# Reading the interface between a minibinder and AdhR

The binder covers a mostly helical surface near the N-terminus of AdhR, a bacterial aldehyde stress transcriptional regulator, where exposed aromatic and aliphatic side chains lie among charged ones. It is a 74-residue minibinder with two helices joined by a loop.

Target sequence: MNIAQVAKQFGLTAATLRYYERVGLIPPVKRKESGIRDYDEEDIKWIEFIKCMRNAGLSIEALIEYTTLFTEGDRTVEARKNILADERQRLIEKRKEIDDTIKRLDTKIDDYDGKLRENEAKLKSRPKTESLHG

Starting design: SIEAIRAAIRRLRRQFRQLYAELERLGEGTSNEDPPPPEEAPIEEAIAEVERQLIRILAEIRTLRRELERLEAQ

Backbone model:
């Protein structure tokens, strides 16, 4: 597959795909004699993996940092764990922001219910209309 | 200090995320043709500049991570 076909299939851009290769997030892509990139099944599996991890909420810089450390060998195991721990903490903080927003909406919804009940009380105390159509 | 290095790394990661979003935005303005058509040369130059900046940020993070490892090994 060429880069335009891969970009379309994954909802990415050619710039993004070239960047993935340049930073080592995917292995070097084979070229045809024309110099055009020719993505094979293994390359597609790598791109699927990256998209899966991105959809799970991992940042692109965390994936790049982890991959870079992995290529440096087994002495980086602890540093790789720390990348994942930092990513986990970032997601916890993001969750807290979402929770705070939900709580703020709860307050606004309760205020709306209070106003609805107040309006209902006014209607019950209001004299009935005695006009001919009502 | 160890805390200062960690704060610097967090700041660089935020800068990376912001600049990476710019890379994605610029790429959306292209045809994704291979090779890019000549009329896209200005946007391709902007993409190349953003890519260079992103690589520079990764190199800075790597340097700080190695310093952090050295200090934590004491």
């Amino acid at each position: 597959m060429n880069i335009a076909q891969v970009a379309k299939q994954f909802g990415l851009t050619a710039a993004t795909l070239r960047y993935y290769e340049r930073v080592g997030l995917i292995p070097p892509v084979k070229r045809k004699e024309s110099g055009i990139r020719d993505y094979d099944e293994e390359d597609i599996k790598w791109i699927e993996f990256i998209k899966c991890m991105r959809n799970a909420g991992l940042s692109i810089e965390a994936l790049i940092e982890y991959t870079t450390l992995f290529t440096e060998g087994d002495r980086t195991v602890e540093a790789r764990k720390n990348i994942l721990a930092d990513e986990r903490q970032r997601l916890i903080e993001k969750r807290k922001e979402i929770d705070d927003t939900i709580k703020r909406l709860d307050t606004k919804i309760d205020d709306y219910d209070g106003k609805l009940r107040e309006n209902e009380a006014k209607l019950k105390s209001r004299p009935k209309t005695e006009s001919l159509h009502g | 200090s160890i805390e200062a290095i960690r704060a610097a790394i967090r700041r660089l990661r935020r800068q990376f995320r912001q600049l990476y979003a710019e890379l994605e935005r610029l790429g959306e303005g292209t045809s994704n043709e291979d090779p890019p058509p000549p009329e896209e040369a200005p946007i391709e130059e902007a993409i190349a500049e953003v890519e260079r900046q992103l690589i520079r940020i990764l190199a800075e993070i790597r340097t700080l991570r190695r310093e952090l490892e050295r200090l934590e090994a004491q």

All structures and binding effects here are inferred by computation, not observed in experiments. Each variant is made from, and compared with, the working design, meaning the best so far. Changes are always to the binder.

## The facing helices

F16→L, in helix 1, is predicted to diminish binding. The phenylalanine rests against target Y19, I60 and E61, whereas leucine only grazes E61, and the binder shifts position. A flat ring probably fills this space better than a branched side chain.

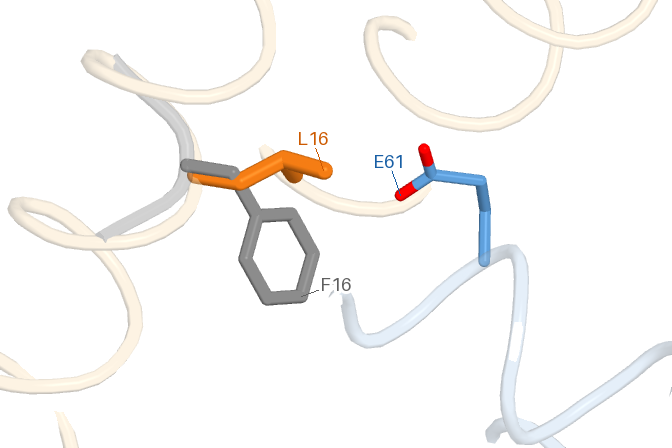
F16→L near target E61, with the old side chain gray, the new one orange and target residues blue. Only one of the repeated predictions is pictured each time, with dashes for its possible hydrogen bonds; the discussion ignores those that don't recur across predictions.

With G27→R, farther along helix 1, the modelled interface deteriorates sharply. Glycine lies just within reach of target T13 and A15. Arginine merely brushes target Y19, while binder F16 loses its packing against target Y19 and I60. The long side chain may prevent the helix from approaching closely.

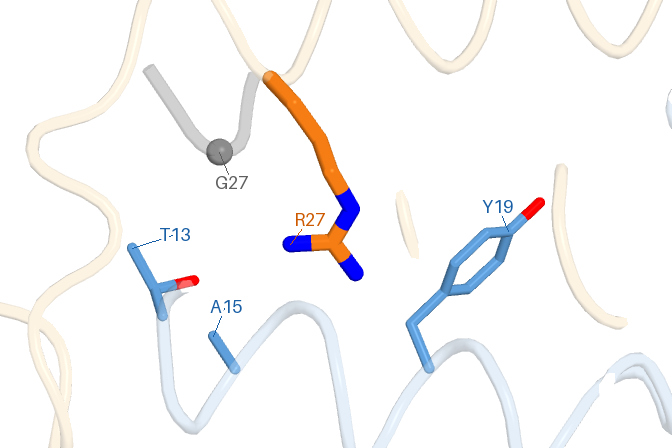
G27→R with target T13, A15 and Y19.

E51→G, in helix 2, is computed to be highly unfavorable. Glutamate lies against target Y19 and forms a salt bridge with target R22; with glycine, no reliable bound arrangement emerges. Losing those interactions is a likely cause, though glycine can also loosen a helix.

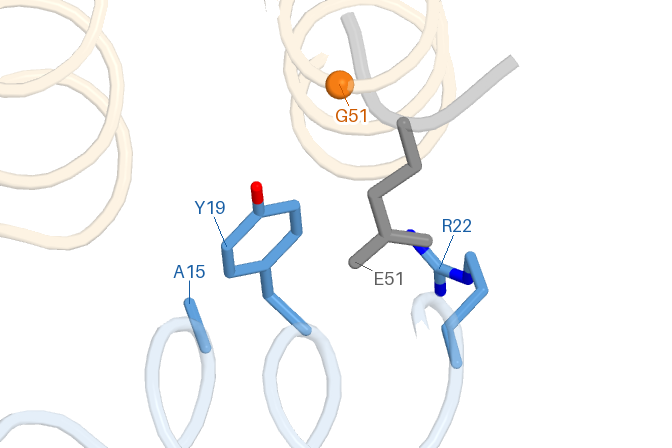
E51→G with target A15, Y19 and R22.

Y20→L, in helix 1, is predicted to diminish binding. The binder's tyrosine spans target Y19 and I60, but leucine keeps only Y19, and binder I55 also leaves target R22. Leucine seems to lack the breadth to cover this patch.

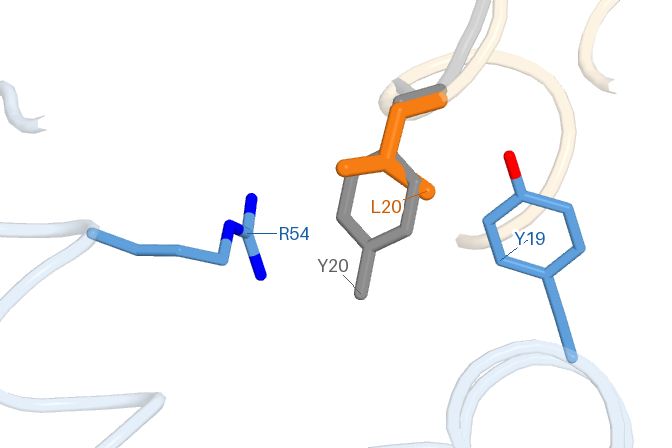
Binder Y20→L with target Y19 and R54.

E28→Q leaves predicted binding essentially unchanged. Either side chain at this helix 1 position only skims target T13, so the charge appears to matter little. The starting sequence remains the working design.

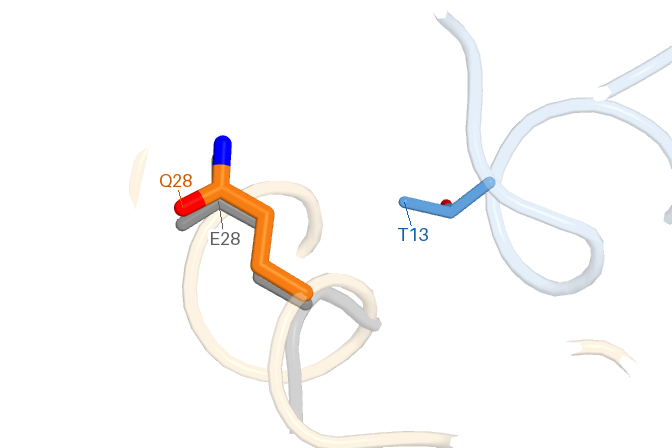
E28→Q beside target T13.

I47→L, in helix 2, is computed to be about neutral and is not kept. Both isomers sit against target A15, whose small hydrophobic surface apparently accepts either branching pattern.

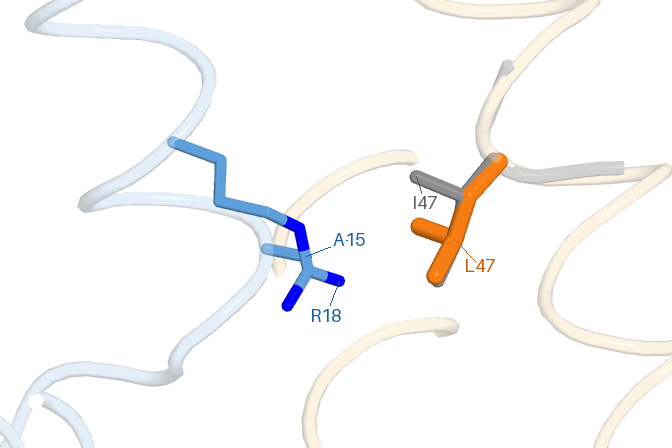
I47→L with target A15 and R18.

L54→W, also in helix 2, is predicted to diminish binding greatly. Leucine nestles against target Y19, while the tryptophan variant cannot be placed on the target with confidence. The large, rigid indole is probably too much for the available space.

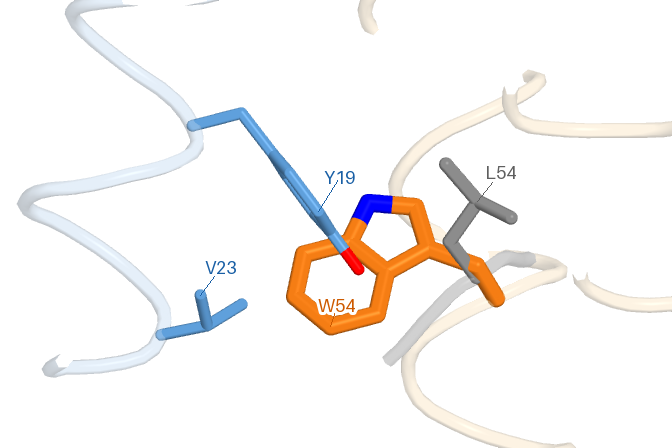
L54→W, overlaid on the earlier pose, with target Y19 and V23.

## Polar contacts, the loop and their helical neighbors

After R17→D, in helix 1, the modelled interface fares about the same. Arginine packs against and pairs with target E61, but sits near the like charge of target R90. Aspartate pairs with target R54 instead, and binder R13 takes over E61 while giving up target E65 and D86. These exchanges may roughly cancel, and the working design keeps arginine.

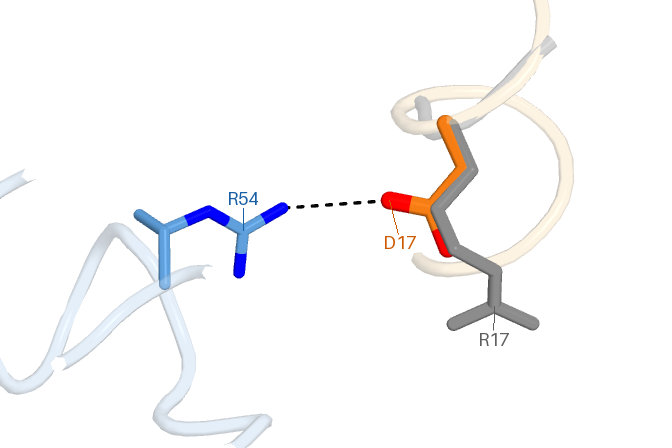
R17→D beside target R54.

D34→P, in the loop, is computed to be strongly unfavorable. Aspartate leans on target I3, and with proline the model finds no convincing complex. Proline restricts the backbone and removes its amide hydrogen, so it may disturb the loop shape that fits here.

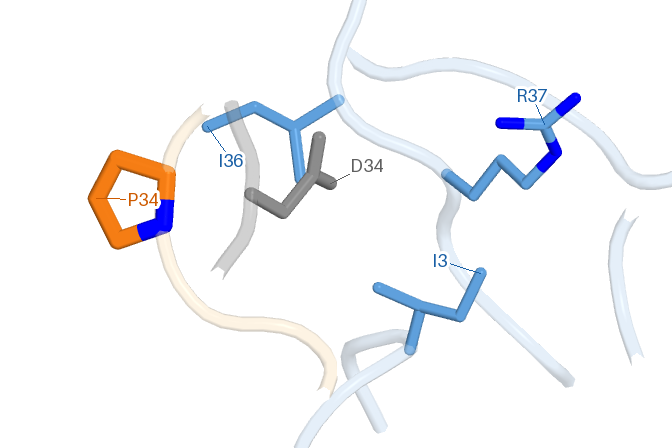
D34→P, overlaid on the earlier pose, with target I3, I36 and R37.

Y20→H makes little difference to predicted binding and is not carried forward. Like tyrosine, histidine reaches both target Y19 and I60, although contacts elsewhere rearrange. Together with the leucine result, this suggests that a flat, polar ring suits binder position 20.

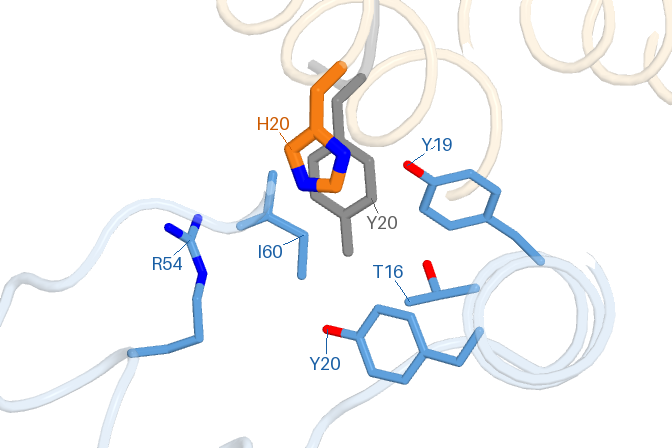
Binder Y20→H with target T16, Y19, Y20, R54 and I60.

With E51→F, the modelled interface deteriorates severely. Glutamate's contacts with target Y19 and R22 give way to a complex with no dependable placement. Phenylalanine supplies the bulk that glycine lacks yet also fares badly, which points to the negative charge facing R22 as the important feature.

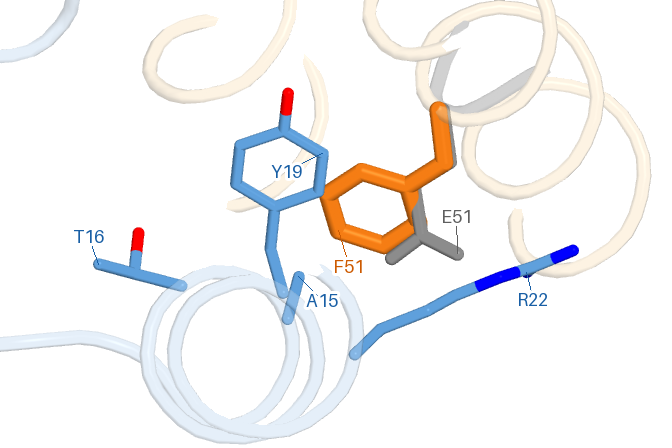
E51→F, overlaid on the earlier pose, with target A15, T16, Y19 and R22.

N32→Y, in the loop, is computed to be unfavorable. Asparagine tucks against target T13 and A14 and hydrogen-bonds to the A14 backbone. Tyrosine lies against target A4, A7 and K8 instead. That new packing apparently cannot replace a well-placed backbone hydrogen bond.

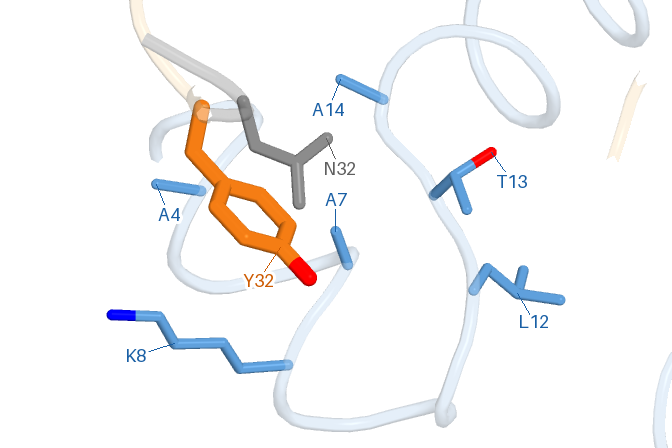
N32→Y with target A4, A7, K8, L12, T13 and A14.

R17→F is predicted to diminish binding. Arginine's salt bridge with target E61 disappears, and phenylalanine finds no lasting partner. Binder R13 switches to E61 as it does in the aspartate variant, so the difference may be that aspartate forms a salt bridge of its own and phenylalanine cannot.

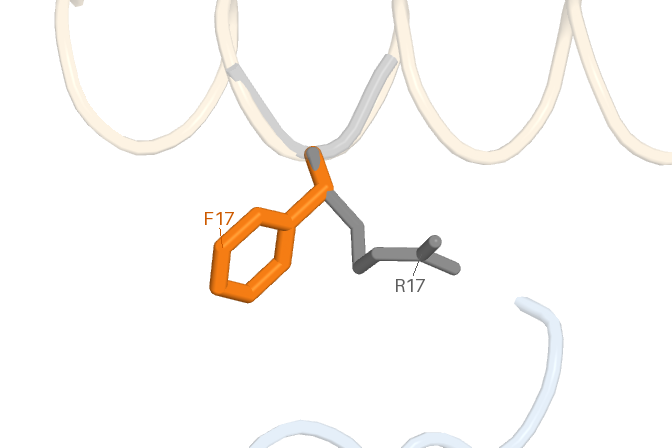
R17→F, with no target residue near enough to be drawn.

The modelled interface deteriorates with E44→R, in helix 2. Glutamate pairs with target R18, whereas arginine makes no consistent contact, and binder I47 loses its hold on target A15. Replacing an attraction with a like charge is the probable cost.

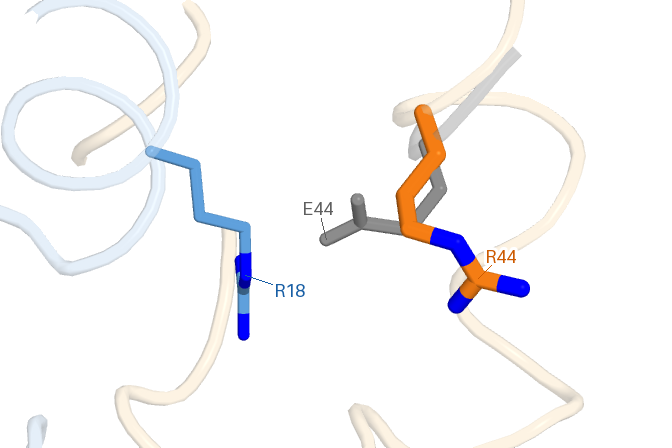
E44→R beside target R18.

## Around target R18 and Y19

L54→M is predicted to boost binding, and this variant becomes the working design. Methionine lies against target Y19 just as leucine does. Elsewhere, binder R13 gains a hydrogen bond to target S59 and salt bridges with target E61 and E87, but loses E65; binder Y20 and I55 come away from target Y19 and R22, respectively.

The contacts at position 54 do not themselves explain the gain. A flexible, unbranched side chain may settle around the target's ring more easily than leucine, without the bulk of tryptophan.

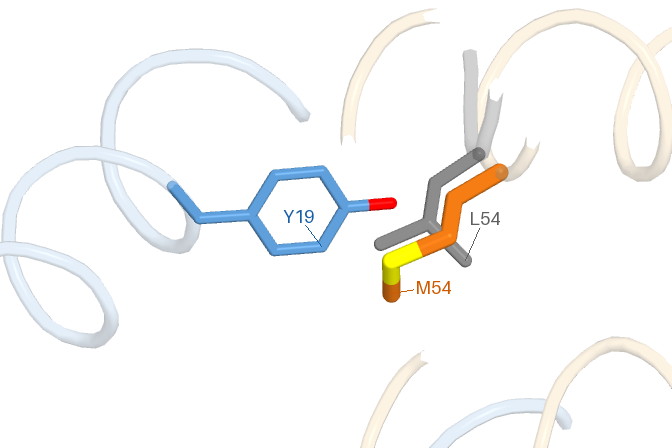
L54→M beside target Y19.

E33→T, made on the M54 design, is computed to be roughly neutral and is not kept. Both residues at this loop position have only glancing contact with target R18. Unlike binder E44, this glutamate seems to draw little benefit from the nearby positive charge.

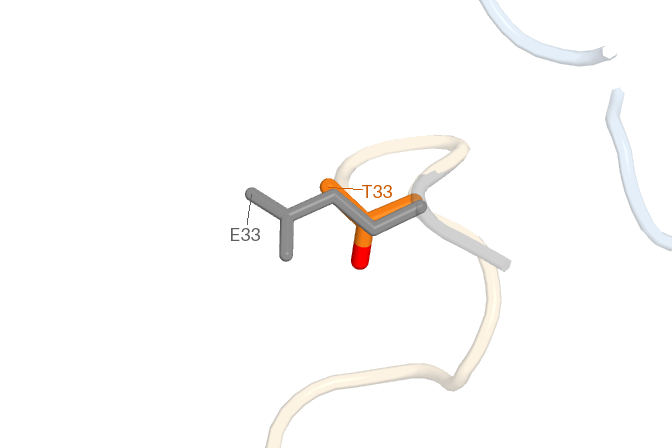
E33→T, with no target residue near enough to be drawn.

With F16→H, the modelled interface improves, and the change joins M54 in the working design. In the M54 background, phenylalanine touches target Y19, I60, E61 and I64. Histidine retains the packing against Y19 and I60 and adds a hydrogen bond to Y19. Binder I55 gains contact with target R22 and V23, and binder N32 with target A4, while binder R13 loses its links to target S59 and E87.

Histidine plausibly succeeds by keeping the flat ring that leucine lacks while offering the target's tyrosine a polar partner. The leucine variant has L54, however, so the comparison is not exact.

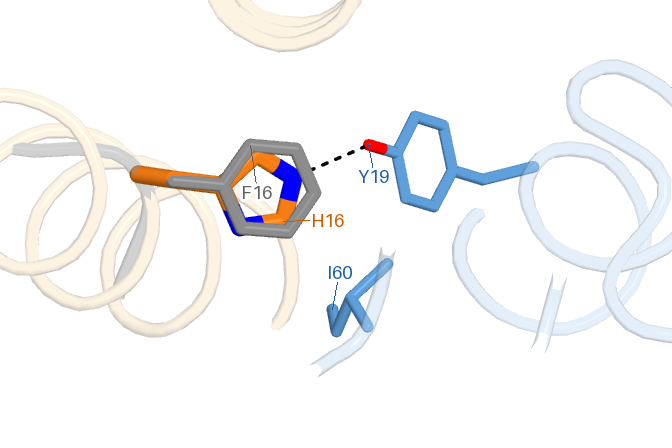
F16→H with target Y19 and I60.

## The interface as a whole

The best design is F16→H + L54→M, which is predicted to bind far better than the starting design.

Final sequence: SIEAIRAAIRRLRRQHRQLYAELERLGEGTSNEDPPPPEEAPIEEAIAEVERQMIRILAEIRTLRRELERLEAQ

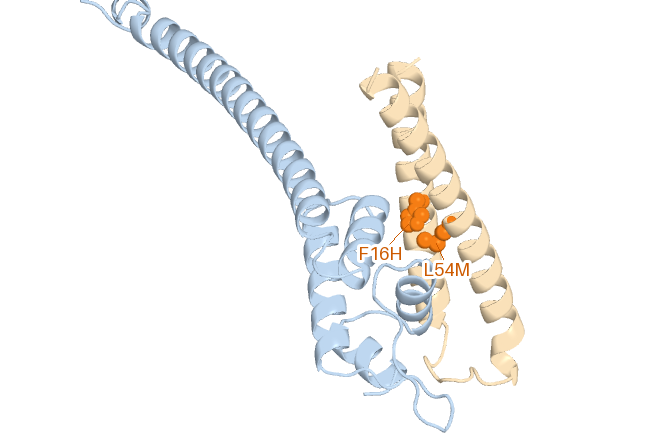
The final complex, with the target pale blue, the binder pale orange and the changed side chains, H16 and M54, as orange spheres.

The predictions favor a binder that fits closely around target Y19. That means a ring at binder position 16, preferably histidine with its hydrogen bond, and a flexible hydrophobic side chain at 54, with binder L23 alongside. Tyrosine or histidine suits position 20 in the starting background; in the final model, the tyrosine hydrogen-bonds to target Y20 and R54. Isoleucine or leucine at 47 covers target A15, and binder I55 and L58, neither of them varied, extend the packing to target V23.

Around this center, the predictions favor glutamates at binder positions 44 and 51, facing target R18 and R22. They also favor keeping glycine at 27, asparagine at 32 for the target A14 backbone, and aspartate at 34 against target I3. Position 17 accepts arginine or aspartate, each finding a charged partner, while 28 and 33 tolerate the neutral polar residues tried.

The choices to avoid, by these predictions, are leucine in place of the rings at 16 and 20, bulky side chains at 27, 32 and 54, phenylalanine at 17, proline at 34, and giving up the acidic side chain at 44 or 51.